# Tuning a nanobody against a bacterial Hsp90 activator homologue

The target is a bacterial Activator of Hsp90 ATPase homologue 1/2-like C-terminal domain-containing protein.

Target sequence: MPRVDHAMLWIDAPAPRVFNAWTDPRALIEWLPPEGMRGRVARFDPQPGGSFRLTLTRTDGPAADAKSTDDSDVVEGRFVVVEPHARISVEVDFDSERPEFQGTMTMEWTFTTDKMGTTVRIAAWNVPPGIDPRDHEAGLASSLTNLSRYLAKEAA

Starting nanobody: QVQLQESGGGLEQAGDSLRLSCAASGLTFGNYVDGWFRQAPGKEREFVAYISVGGQNTYYTNSVKGRFTISRDNAKNTVYLQMNSLKPEDTAVYYCARGPVWAFGIPKDDFGYWGQGTQVTVSS

A model of the two together, with the target as the first chain:
Amino acid sequence: MPRVDHAMLWIDAPAPRVFNAWTDPRALIEWLPPEGMRGRVARFDPQPGGSFRLTLTRTDGPAADAKSTDDSDVVEGRFVVVEPHARISVEVDFDSERPEFQGTMTMEWTFTTDKMGTTVRIAAWNVPPGIDPRDHEAGLASSLTNLSRYLAKEAA
Amino acid sequence: QVQLQESGGGLEQAGDSLRLSCAASGLTFGNYVDGWFRQAPGKEREFVAYISVGGQNTYYTNSVKGRFTISRDNAKNTVYLQMNSLKPEDTAVYYCARGPVWAFGIPKDDFGYWGQGTQVTVSS
Repeated sequence: MPRVDHAMLWIDAPAPRVFNAWTDPRALIEWLPPEGMRGRVARFDPQPGGSFRLTLTRTDGPAADAKSTDDSDVVEGRFVVVEPHARISVEVDFDSERPEFQGTMTMEWTFTTDKMGTTVRIAAWNVPPGIDPRDHEAGLASSLTNLSRYLAKEAA
Repeated sequence: QVQLQESGGGLEQAGDSLRLSCAASGLTFGNYVDGWFRQAPGKEREFVAYISVGGQNTYYTNSVKGRFTISRDNAKNTVYLQMNSLKPEDTAVYYCARGPVWAFGIPKDDFGYWGQGTQVTVSS
């Protein structure tokens, strides 16, 4: 059976607001980076065929290793589908020197109005095998929780 | 802020066992993976082992399989590397690392948080 990593969460915000938190780079960098990381957007063109490039750095210090400062973790890819308020599909390129972390992952986010909120579903496939499925699903769920928290703060 | 502190390194004879510990202090929100890396003199840092978010899956580089065991004690916020049947080629500075997980997986080449290292020396 082909591997597909999943997560979903109901978010107490209308679909346009939830969708726009993904496609607005100022919002995206507030919720998408994991704990302890800061994001910077180098390129972000949220339309089919458009590219994106994000850079992550540690928030708690200088380059501890001193030698790899500017590119310690880069996420690059392209938008494949951008259906306003409904669906985003991206291809994410992994260019690690370790073969188990190489490849191009496809990730699809769907936004479905559900009463007064939005059910967000994520499916990912072609995930590099070095990324354990359960770790990735925990990461997807963590990012959804961060999105929900971001939107709750913004509404207040 | 999160800090990782390795301990348990030292001088051992070939065939001996040694247990390294990595204590984490500070808040780590969300889910994370933990790993051990090592750097021998004149060589690049290499991956040794990691343990998944739930602790159910472990992965080891080929040269340590069957000899080393990674484990995690969530109550103590501590990660261990049990090193059995030590060989002189295991001589290195050992680093623990913690990587938060997110929608794009884990941070690939920089786990985000690194310890300062502990020296392990194995003489024949």

All structures and binding changes here are computed rather than measured, and reflect how a structure prediction model rates each variant's interface.

## 1. V53G and G54S

With V53G and G54S in CDR2, predicted affinity increases. Glycine gives up valine's packing against target D135 but keeps the backbone hydrogen bond to it. Position 54, previously without a steady partner, now hydrogen bonds to target D132, as does binder S52, while binder N57 loses that bond. Small hydroxyl groups seem to suit this acidic patch, though neither mutation is tested alone. This variant becomes the reference, the design that further trials build on and are compared with.

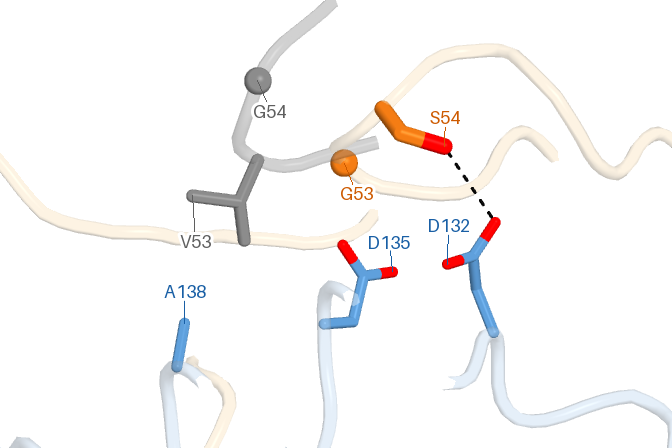
V53G and G54S, with old side chains in gray, new ones in orange, and target D132, D135 and A138 in blue. Throughout, dashed lines are the polar contacts of just the one model drawn; the description keeps to bonds found in a majority of the models.

## 2. G105Q, I106F and D110S

Combining G105Q, I106F and D110S in CDR3 leaves predicted affinity about the same. Position 106 trades target F101 and I131 for D73, while the new glutamine takes over at I131 and the serine also meets D73. These exchanges may roughly cancel, and the reference stays.

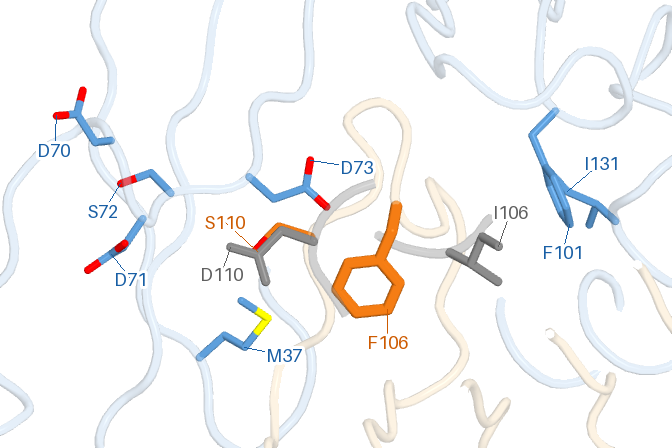
D110S and I106F with target M37, S72, D73, F101 and I131.

## 3. G105S, D109G and D110S

The predicted effect of the CDR3 mutations G105S, D109G and D110S is negative. Binder D109 hydrogen bonds to target S96 and the E97 backbone, and forms a salt bridge with R98. Glycine keeps none of these bonds. The new serines reach target I131 and S72, which apparently does not compensate.

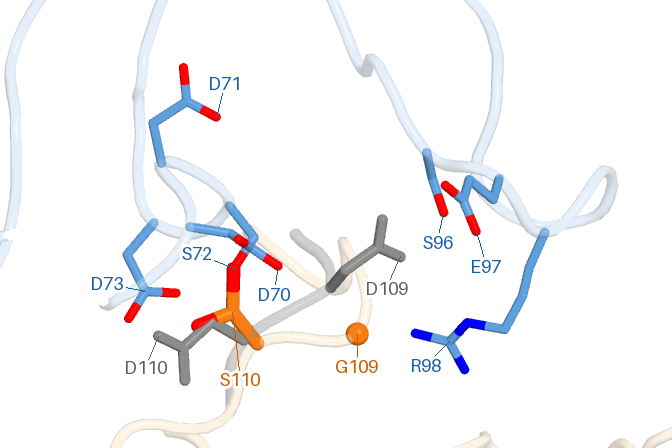
D110S and D109G with target S72, D73, S96, E97 and R98.

## 4. D109R and G112A

D109R with G112A, both in CDR3, is expected to reduce affinity. Arginine abandons the aspartate's partners in the target's S96–R98 loop and lies against D73, while alanine gains a backbone hydrogen bond to target R58. Reversing the charge that paired with R98 is a plausible cause, although the trial does not isolate it.

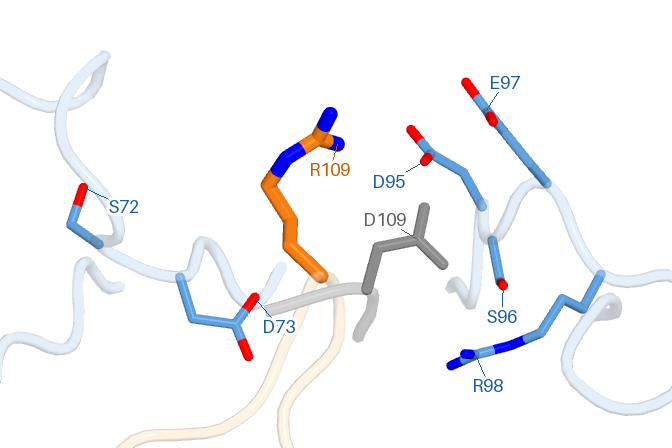
D109R with target D73, S96, E97 and R98.

## 5. Y59R and G112R

The modelled interaction gets much weaker with Y59R in CDR2 and G112R in CDR3. The tyrosine rests against target E100, F101 and G130 and hydrogen bonds to the P129 backbone, whereas its replacement finds no lasting partner. Binder F47 and Y50 also lose their contacts with target R98 and F101. Since binder R112 adds packing with target M37 and R58, position 59 is the likelier source of the damage.

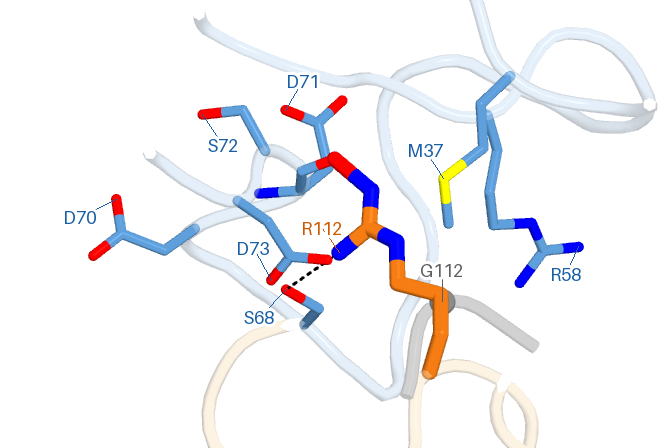
G112R with target M37, R58 and D70 through D73.

## 6. D34S, P107V and K108G

The variant carrying D34S in CDR1 and P107V and K108G in CDR3 is superior by the score. Where proline only grazes target D73, valine sits against both M37 and D73. Glycine gives up position 108's backbone bond to D73 and its contact with target D95, and binder position 34 has no consistent contact before or after. Hydrophobic packing on the methionine, or a more flexible loop, could explain the gain. All three mutations enter the reference.

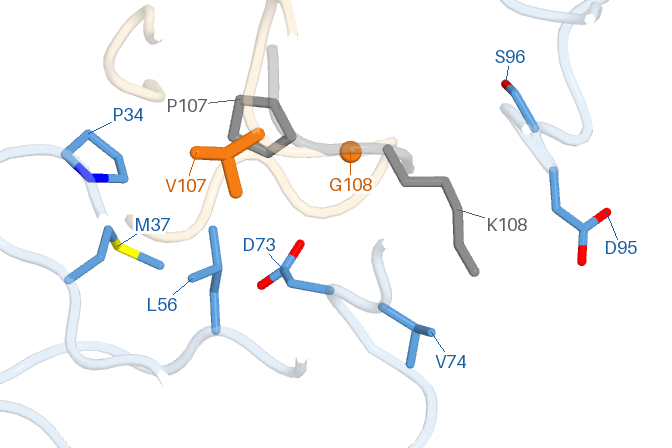
K108G and P107V with target M37, L56, D73 and D95.

## 7. F104Q

Predicted affinity decreases sharply with F104Q in CDR3. The phenylalanine occupies a hydrophobic pocket formed by target L32, F52, V75, V92 and M107, of which glutamine touches only L32. Binder V101 also loses target A138 and G139. A polar amide probably fills this pocket poorly and is costly to bury there.

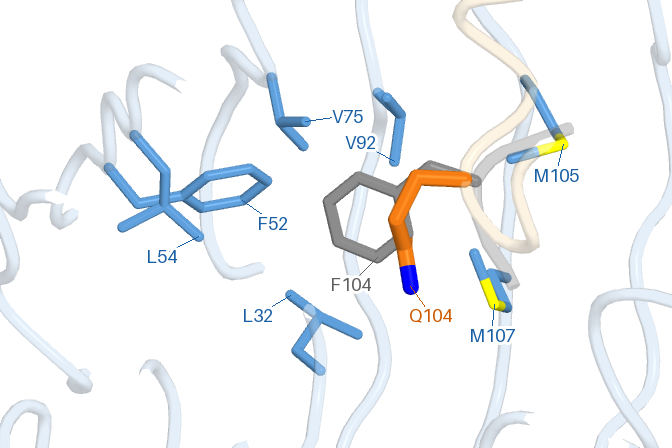
F104Q with target L32, F52, V75, V92 and M107.

## 8. Y50I, S52H and Y113D

Y50I and S52H in CDR2, together with Y113D in CDR3, have a strongly negative predicted effect. In the reference, binder Y50 leans on target F101, binder S52 hydrogen bonds to target D132, and binder Y113 engages target G36 and R58. The model cannot place the variant reliably, so its contacts cannot tell us which loss matters most.

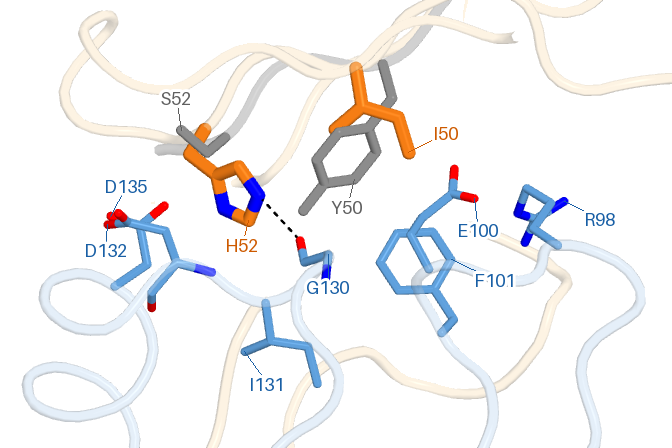
S52H and Y50I with target F101, G130, D132 and D135.

## 9. V107H

V107H in CDR3 is inferior by the score. The binder shifts on the target, and histidine meets target F94 and D95 in place of valine's partners M37 and D73. Binder P100 and V101 lose their contacts with target P34 and A138. The larger, more polar ring may not fit where valine does.

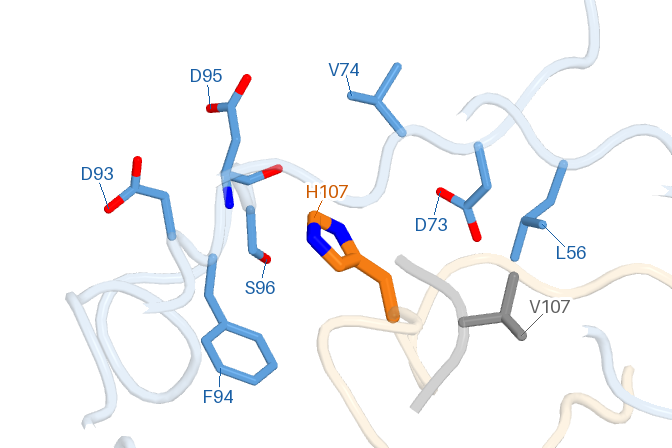
V107H with target L56, D73, F94 and D95.

## 10. Y113F

Y113F in CDR3 has an essentially neutral predicted effect. Removing the hydroxyl costs the hydrogen bond to the backbone of target G36, but the ring stays against R58 and now also lies along G36 and M37. The hydroxyl therefore looks dispensable when the ring remains. The reference keeps tyrosine.

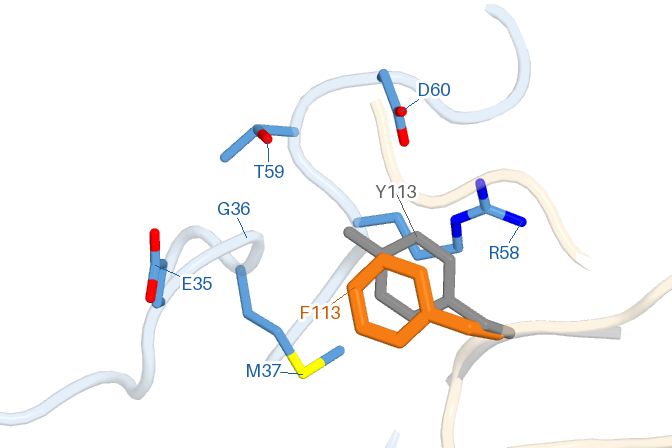
Y113F with target G36, M37, R58 and D60.

## 11. F104I

The modelled interaction gets weaker with F104I in CDR3. Isoleucine retains target V75 and V92 and adds F94, but no longer reaches L32, F52 or M107. The penalty is smaller than with glutamine, suggesting that hydrophobicity helps but that the pocket also prefers the size and shape of the ring.

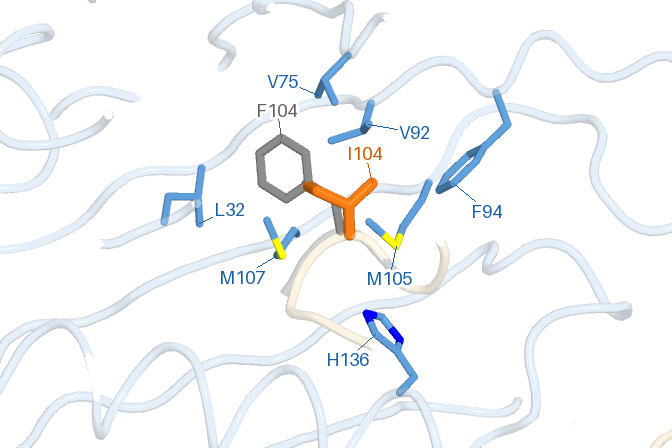
F104I with target L32, V75, V92, F94 and M107.

## 12. Y59K

Y59K in CDR2 is expected to reduce affinity greatly. Tyrosine lies against target E100 and G130, while lysine holds no stable contact, despite being opposite in charge to E100. Binder D109 also loses its salt bridge with target R98. Together with trial 5, this suggests that a flexible, positive side chain cannot stand in for the flat ring.

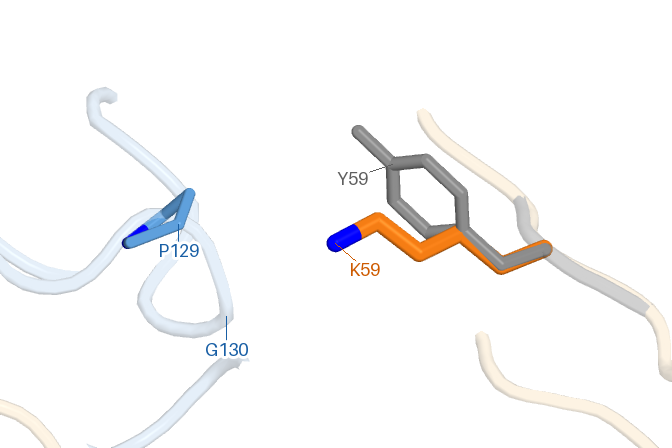
Y59K with target P129 and G130, the old binder superimposed on the new pose.

## 13. F111H and G112L

F111H and G112L in CDR3 leave the modelled interaction about as strong as before. Both original residues only brush the target. Histidine now hydrogen bonds to the backbone of target L56, and the leucine backbone to target R58. Meanwhile, binder A103 and D109 lose hydrogen bonds to target G139 and S96, respectively, perhaps offsetting the gains. Neither mutation is kept.

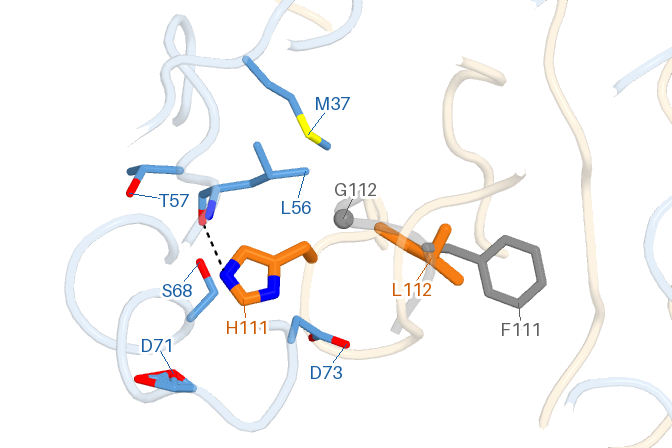
F111H and G112L with target M37, L56 and D73, the old binder overlaid on the new pose.

## 14. A103P and D110T

Predicted affinity decreases with A103P and D110T in CDR3. The alanine backbone hydrogen bonds to H136, G139 and S143 on a target helix. Proline adds packing with target L32, M107 and W109 but keeps only the H136 bond, consistent with its lack of a backbone NH. Threonine touches target S72 just as aspartate does, so the lost helix bonds seem the likelier explanation.

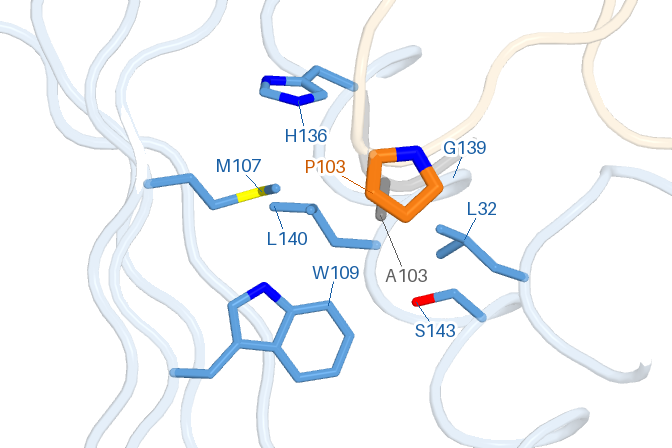
A103P with target L32, M107, W109, H136, G139 and S143.

## 15. N57T

N57T in CDR2 is expected to enhance affinity. Asparagine merely rests against target D132, while threonine also hydrogen bonds to it, although binder S52 loses its own bond there. Binder Y50 gains a bond to the backbone of target G130, and binder I106 contacts target I131. The short hydroxyl side chain may help the binder settle against this loop. N57T joins the reference.

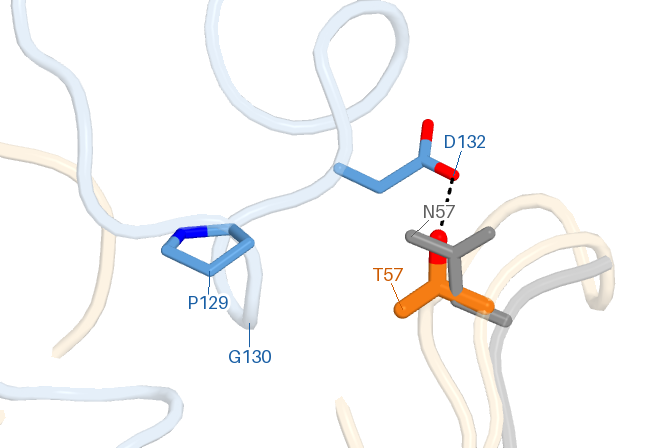
N57T with target P129, G130 and D132.

## 16. P100V

The predicted effect of P100V in CDR3 is negative. Both residues touch target P34, so the direct contact does not explain it. Elsewhere, binder V101 loses target G139, and binder D109 and Y113 lose hydrogen bonds to target R98 and G36. Proline's rigidity may help hold CDR3 in shape.

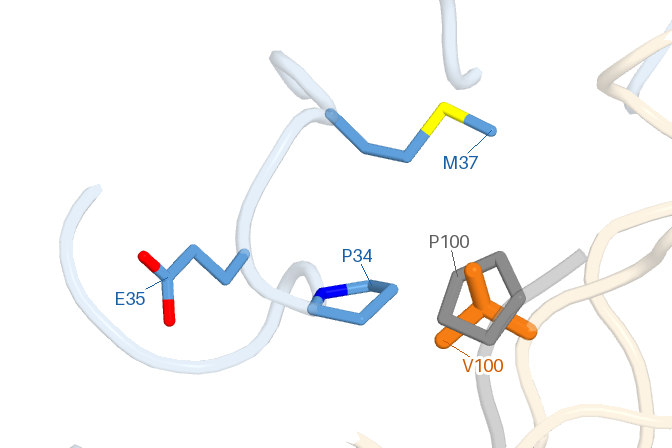
P100V with target P34, E35 and M37.

## 17. D110K

With D110K in CDR3, the modelled interaction gets weaker. Aspartate sits near the like-charged target D73, whereas lysine forms a salt bridge with target D70 and touches S72. That looks favorable and does not account for the result, though binder I106 does lose its contact with target I131. The reference keeps aspartate.

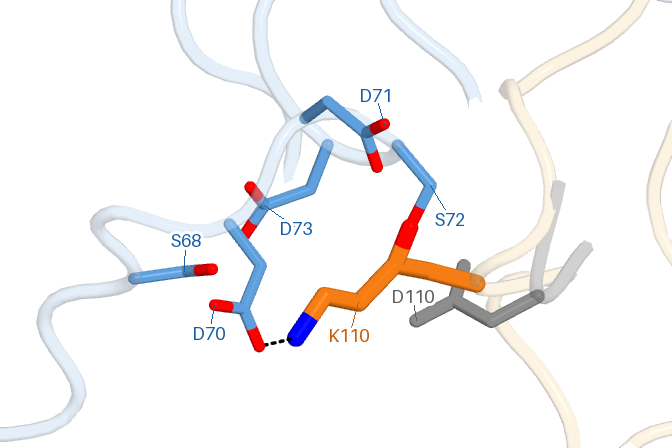
D110K with target D70, S72 and D73.

## The best design and what the target favors

The best design comes from trial 15 and carries D34S, V53G, G54S, N57T, P107V and K108G. It is far superior to the start by the score, and its interface is predicted with confidence.

Final sequence: QVQLQESGGGLEQAGDSLRLSCAASGLTFGNYVSGWFRQAPGKEREFVAYISGSGQTTYYTNSVKGRFTISRDNAKNTVYLQMNSLKPEDTAVYYCARGPVWAFGIVGDDFGYWGQGTQVTVSS

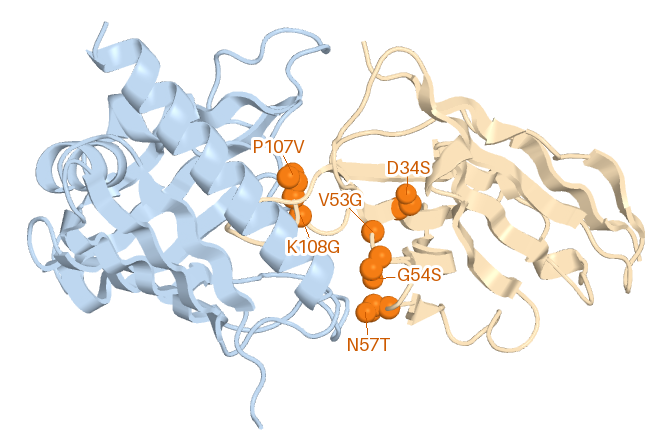
The final complex, with the target in pale blue, the binder in pale orange and the mutated side chains as orange spheres.

The predictions favor a hydrophobic CDR3 core. Binder F104 fills the pocket around target V75, V92 and M107, beside binder W102, which lies against target L32–P34 and L56 but is never varied. Alanine at binder position 103 leaves the backbone free to bond to the target helix, proline at 100 appears to support the loop, and a compact valine suits 107.

Around that core, the predictions favor tyrosine at binder position 59, aspartate at 109 facing target S96 and R98, and small hydroxyl side chains at 54 and 57 facing target D132. Either tyrosine or phenylalanine serves at binder position 113.

They disfavor a polar or smaller residue at binder position 104, a positive one at 59, histidine at 107 and lysine at 110. On the evidence of combined mutations, they also disfavor proline at 103 and replacing D109. Extra contacts from binder positions 110–112 bring no predicted gain in any variant tried, even when they include a new salt bridge.